The target is dTTP/UTP pyrophosphatase from Clostridia.

Target sequence: MRNIVLASSSPRRKDLLEQIKLPFEIIPSDIEENISELSGTPAKKAEQLSYQKARDVADKVQKGLILGADTIVVIDDEILGKPKDSEDAYNMLKKLSGKEHEVITGICLLDLDNKIELIQHETTFVKFIELDDEKIKAYIKSGEAFGKAGSYAAQGVGAIFVKGIKGCYSNIVGLPLNRLGNMLEKLNEKIIK

Starting minibinder sequence: MSAAELYQNPAYRRALQRAREYADRHGAGSRRSPEYFDLRDDLRLVVSEINDDDDDDVIIYLL

All structures and effects described here come from computation, and none was measured by experiment.

## Design 1: F37M

Variant F37M is predicted to be affinity-lowering. It replaces an aromatic ring in the binder's third helix with a flexible side chain. Neither this variant nor the starting design can be placed reliably on the target, so no contact explains the drop. The start remains the running best.

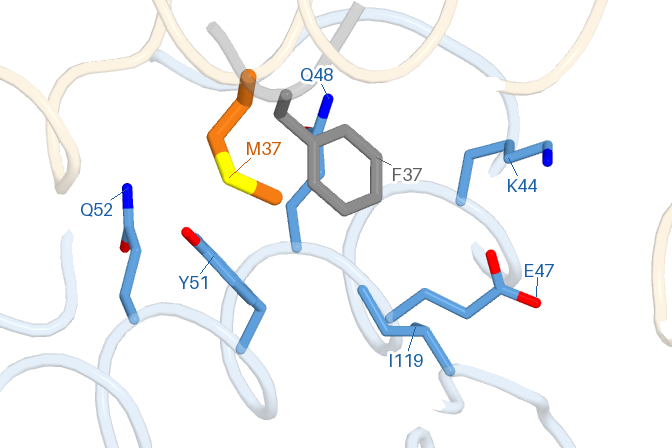
F37M, with the old side chain in gray, the new one in orange, and target residues including Lys44, Tyr51 and Ile119 in blue. Here and below, any dashes link polar atoms that lie close in one sampled model; the discussion ignores those that don't recur across predictions.

## Design 2: D56S

Swapping in D56S is expected to leave binding about as strong as before. The edit removes a negative charge from a binder loop, but the binding mode stays unresolved, and the serine is not kept.

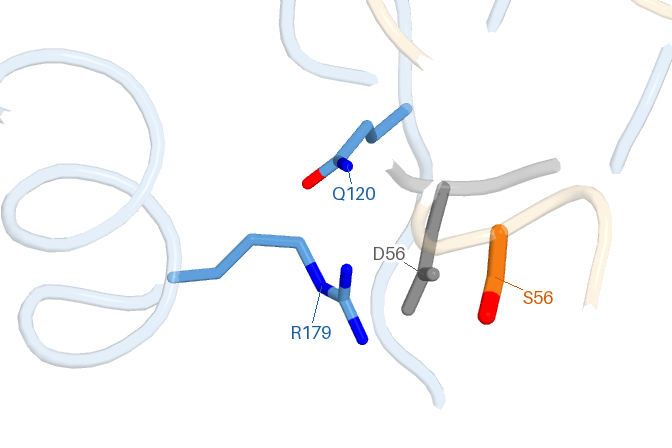
D56S with target Gln120 and Arg179.

## Design 3: R40W + D55P + D56Q

The R40W + D55P + D56Q variant's predicted affinity rises sharply, and the binder now takes a defined position. Its Trp40, in the third helix, lies against target Tyr51, Glu117 and Ile119 and hydrogen bonds to Glu117. In the loop that follows, Gln56 hydrogen bonds through its backbone to target Gln120, and also to both the backbone and side chain of target His121. Binder Pro55 makes no lasting contact.

A broad indole and a neutral amide plausibly suit this partly hydrophobic, partly polar surface, though no edit can be credited alone. All three enter the running best.

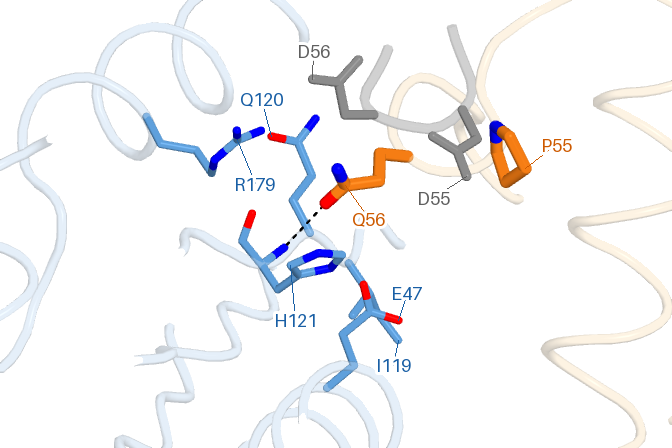
D55P + D56Q with target residues including Ile119, Gln120 and His121.

## Design 4: L62K

Variant L62K is modelled as affinity-enhancing. Near the binder's C-terminus, Leu62 only grazes target Lys115, whereas Lys62 forms a backbone-to-backbone hydrogen bond with it. Binder Ile59 also gains contact with target Lys186. Because the new bond uses main-chain atoms, lysine may help indirectly, by changing how the tail lies. The edit is carried forward.

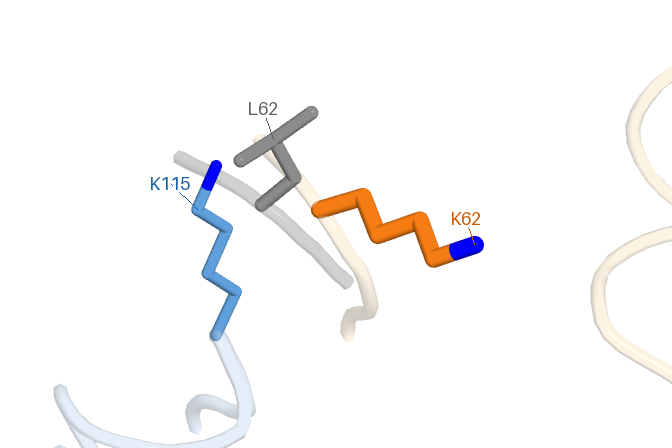
L62K with target Lys115.

## Design 5: Q56M

Swapping in Q56M is predicted to give a much weaker binder than the running best. Methionine still rests against target Gln120 and His121 and keeps the backbone bond to Gln120, but both hydrogen bonds to His121 disappear. So does the salt bridge from binder Asp57 to target Lys186. This suggests that filling the space is not enough without the polar amide, and Gln56 stays.

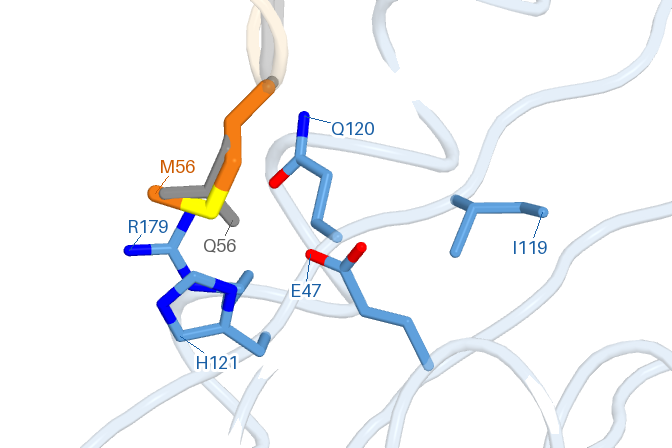
Q56M with target residues including Gln120 and His121.

## Design 6: R31M

The R31M variant's computed affinity falls steeply. Arg31, in a binder loop, lies against target Arg55, bringing two positive charges together. Methionine keeps the contact without the like charge, while the tail gains some packing and brings binder Lys62 near the same Arg55. These changes do not clearly explain so large a loss, but they show that removing an apparent repulsion need not help. Arg31 is retained.

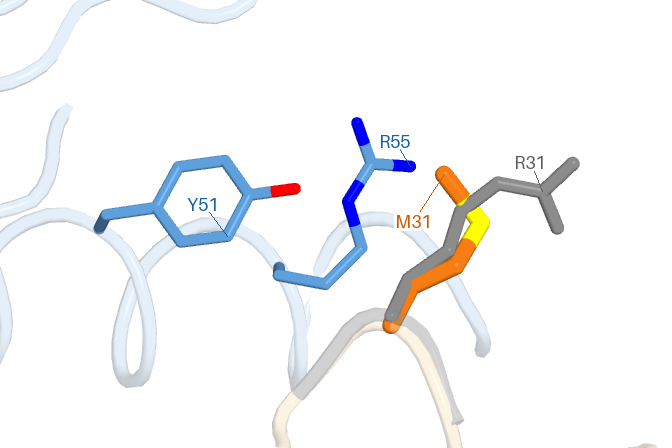
R31M with target Tyr51 and Arg55.

## Design 7: R31V + Q56N + Y61V

Variant R31V + Q56N + Y61V is predicted to be strongly affinity-lowering. Binder Val31 still touches target Arg55, and the shorter Asn56 keeps its hydrogen bonds but no longer packs against target His121. Where binder Tyr61 rests on target Ile116, valine only brushes that residue and Lys115.

Binder Phe37 also loses target Lys44, binder Trp40 loses target Tyr51, and the salt bridge to target Lys186 gives way to a backbone hydrogen bond. The cost cannot be divided among the edits, and none is kept.

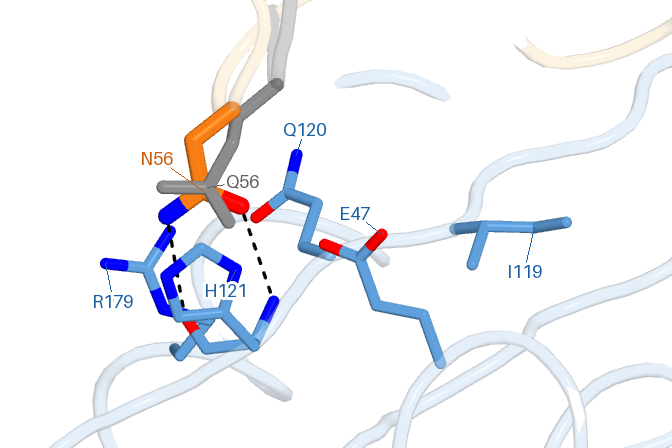
Q56N with target residues including Gln120 and His121.

## Design 8: F37W

Swapping in F37W is expected to weaken binding greatly. Binder Phe37 sits among target Lys44, Glu47, Gln48, Tyr51 and Ile119. Tryptophan keeps all but Lys44, and binder Asp41 stops packing against that lysine too. A new backbone hydrogen bond from binder Arg31 to target Tyr51 does not compensate. The larger ring probably disturbs the fit between the two helices, and Phe37 stays.

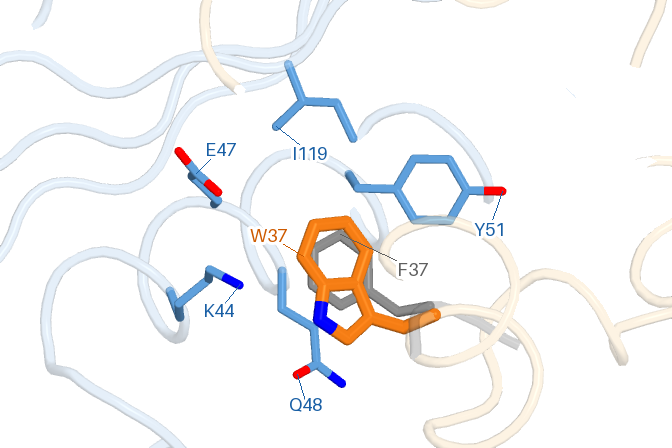
F37W with target Lys44, Glu47, Gln48, Tyr51 and Ile119.

## Design 9: I60L

The I60L variant's modelled affinity drops markedly. Either binder residue forms a main-chain hydrogen bond with target Glu117. Farther away, binder Arg32 loses its salt bridge to target Asp56, although contacts appear with target Tyr51 and Leu118. Isoleucine's branching near the backbone favors an extended chain, so leucine may shift how the binder sits. The running best keeps Ile60.

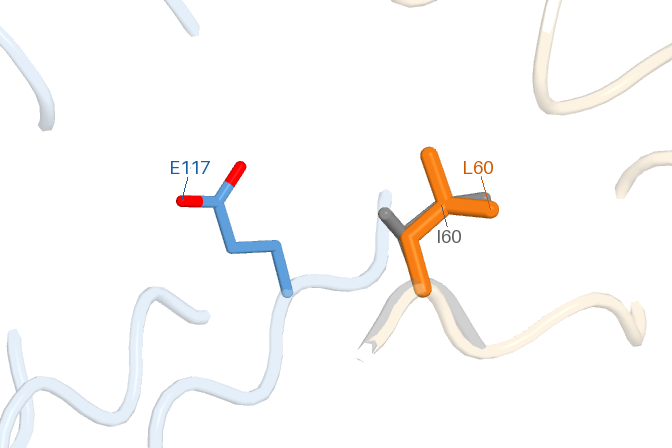
I60L with target Glu117.

## Design 10: G29Y

Variant G29Y is computed to be strongly affinity-lowering. Gly29, in a binder loop, scarcely reaches target Asp59. Tyrosine lies against that aspartate, but binder Arg32 loses its salt bridge to it. Trading a charge partner for a ring is probably a poor exchange beside a carboxylate, and the loop may also need glycine's flexibility. The edit is dropped.

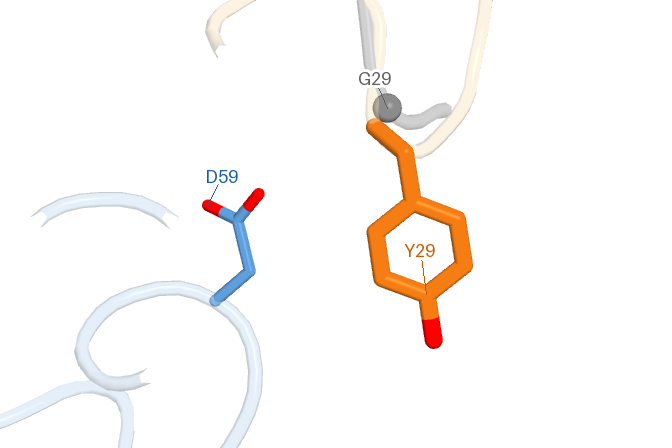
G29Y with target Asp59.

## Design 11: F37Q + Q56H + K62W

Swapping in F37Q + Q56H + K62W is predicted to leave a far weaker binder, one that can no longer be placed reliably. In the running best, these positions supply the ring against the target helix, the hydrogen bonds to target His121 and the backbone bond to target Lys115. Altering all three may disturb too much of the interface at once. None is carried forward.

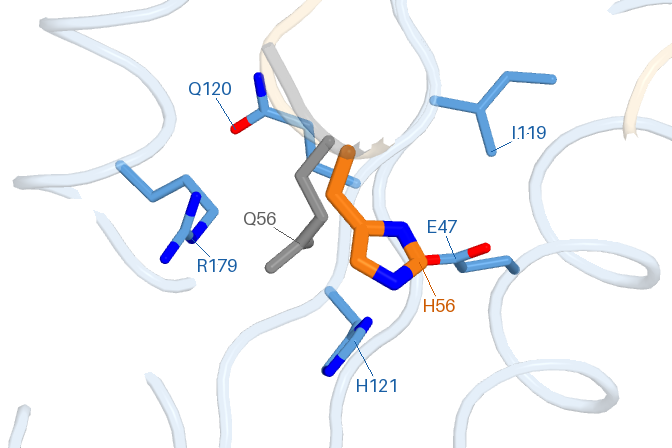
Q56H with target residues including Gln120 and His121.

## Design 12: I59L

The I59L variant's predicted affinity increases. Binder Ile59 touches target Ile116 and Lys186, whereas Leu59 touches Ile116 and Leu118. Moving the branch point outward seems to fit the side chain better against these two hydrophobic residues of the target strand. This becomes the running best, although the same substitution fares badly one position along.

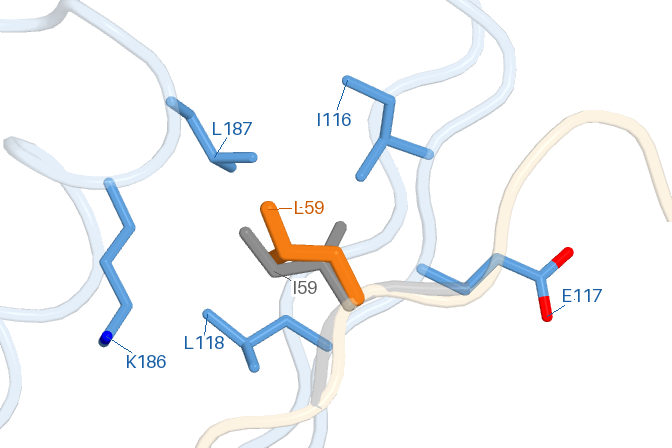
I59L with target residues including Ile116, Leu118 and Lys186.

## Design 13: Q8A + S48A + L63D

Variant Q8A + S48A + L63D is modelled as strongly affinity-lowering. Binder positions 8 and 48, in the first and third helices, have no persistent target contact before or after. The terminal residue shifts from grazing target Glu117 to grazing Lys115. Binder Lys62 gains packing against both, but binder Asp57 loses its salt bridge to target Lys186, which may contribute to the drop. The running best is unchanged.

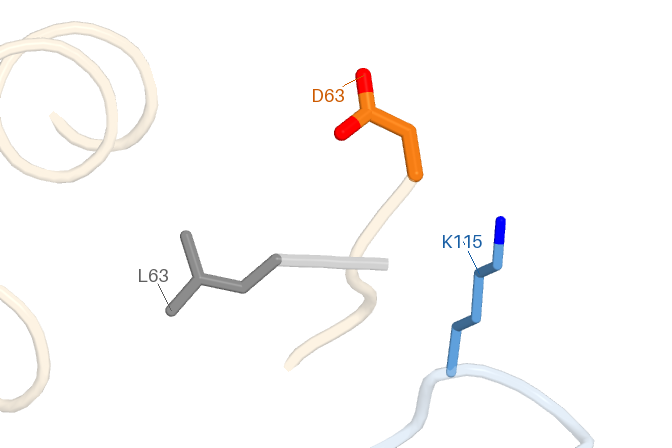
L63D with target Lys115, the old binder overlaid on the new pose.

## Design 14: R13Q

Swapping in R13Q is expected to weaken binding. Neither arginine nor glutamine at this site in the binder's second helix steadily touches the target, so the contacts offer no explanation. Arg13 stays.

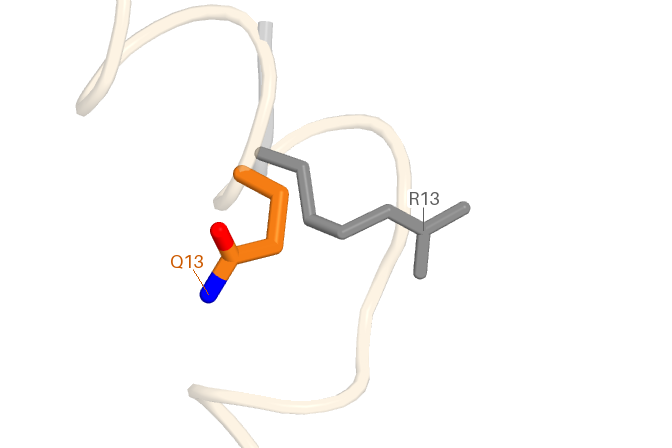
R13Q, with no target residue near enough to draw.

## Design 15: L63D

The L63D variant's computed affinity decreases. Binder Asp63 exchanges leucine's faint contact with target Glu117 for a backbone hydrogen bond to target Lys115, and binder Lys62 again packs against both. An extra negative charge in the neighborhood of Glu117 might offset these gains. The loss is smaller than in design 13, suggesting that one or both alanines add to the cost there. Leu63 is retained.

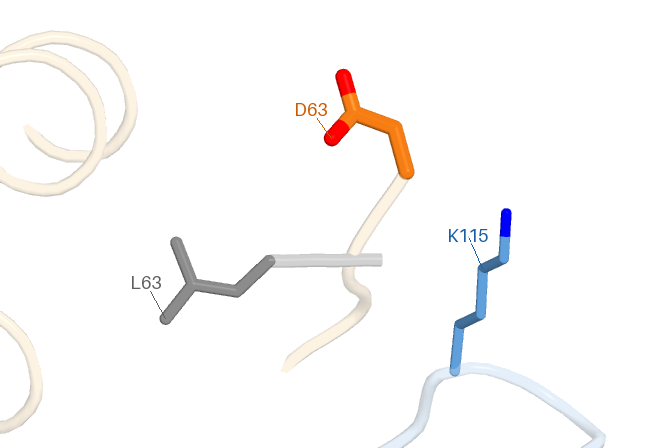
L63D with target Lys115, the old binder superimposed on the new pose.

## Design 16: R31Q + D41F + L59V

Variant R31Q + D41F + L59V is predicted to be strongly affinity-lowering. Binder Gln31 still contacts target Arg55, and binder Val59 still reaches target Ile116 and Leu118. In the third helix, Phe41 removes a like-charge pairing with target Glu47 but gives up the salt bridge to target Lys44. Binder Asp38 takes over that partner, while the bridge to target Lys186 is lost. No single cause can be isolated, and all three edits are dropped.

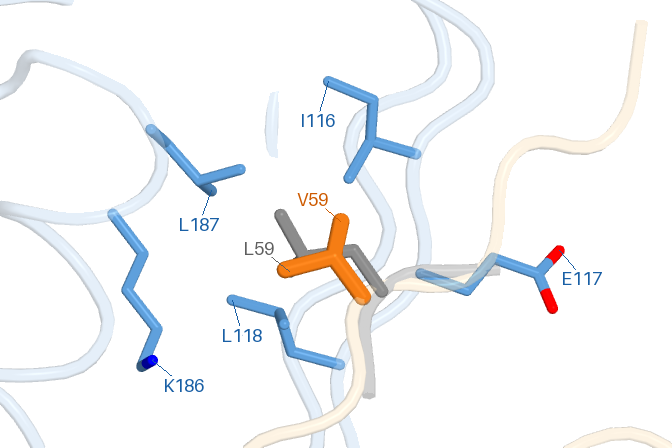
L59V with target residues including Ile116, Leu118 and Lys186.

## Design 17: N9H

Swapping in N9H is expected to give a weaker binder. This binder loop position makes no stable target contact with either side chain. The only change at the interface is that binder Asp41 no longer sits close to the like charge of target Glu47, which does not explain a loss. Asn9 stays.

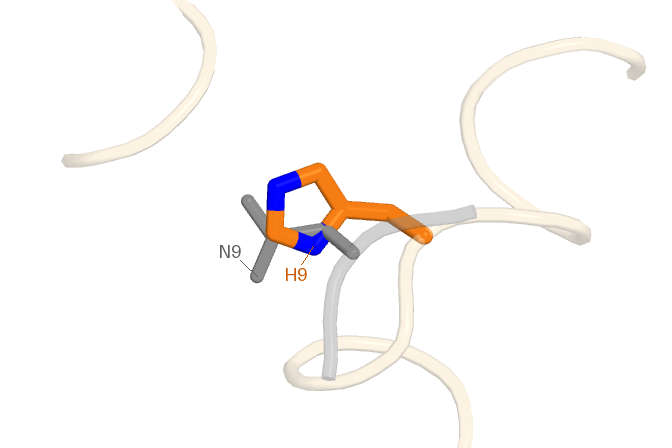
N9H, with no target residue close enough to show.

## Design 18: I50L + I60V + K62L

The I50L + I60V + K62L variant's modelled affinity falls sharply. Binder position 50, in the third helix, still has no steady partner on the target, while Val60 and Leu62 preserve the backbone bonds to target Glu117 and Lys115. Packing is even added at target Lys115, Glu117 and Ile119, so the contacts do not account for the result. K62L reverses the favorable edit of design 4 and may bear part of the cost. None of these edits is kept.

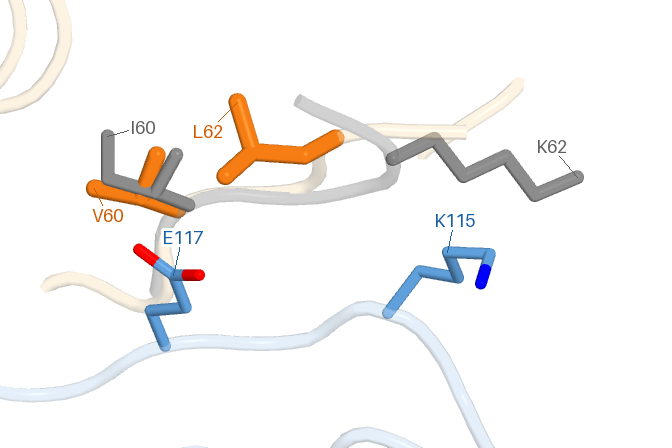
I60V + K62L with target Lys115 and Glu117.

## What the predictions favor

The best design overall is design 12, which carries R40W + D55P + D56Q + I59L + L62K and is predicted to bind far more strongly than the start.

Final sequence: MSAAELYQNPAYRRALQRAREYADRHGAGSRRSPEYFDLWDDLRLVVSEINDDDPQDVLIYKL

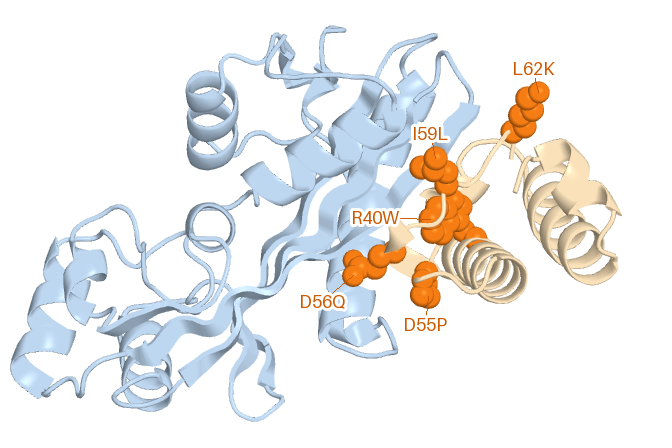
The final complex, with the target in pale blue, the binder in pale orange and side chains that differ from the start as orange spheres.

Around target Tyr51, the predictions favor aromatic residues on the binder's third helix: Tyr36, Phe37 and Trp40, with phenylalanine preferred to the larger tryptophan at 37. Salt bridges flank this patch, joining binder Arg32 to target Asp56 and Asp59, binder Asp41 to target Lys44, and binder Arg44 to target Glu47.

Along the target strand from Lys115 to His121, they favor a binder tail that combines hydrogen bonds with hydrophobic contact. Glutamine at 56 supplies an amide for target His121, Leu59 and Tyr61 cover target Ile116, and Leu59 also reaches target Leu118. Binder Ile60 and Lys62 pair with the strand through their backbones, yet their side chains still matter. Every design that loses the bridge from binder Asp57 to target Lys186 has much lower predicted affinity, though that bridge is never tested alone.

On the binder, the predictions argue against a bulky ring at 29, a nonpolar side chain at 56, leucine at 60, aspartate at 63 and replacing Arg31 merely to relieve a like charge. Even positions without a steady target contact, such as Asn9 and Arg13, cannot be assumed free to change.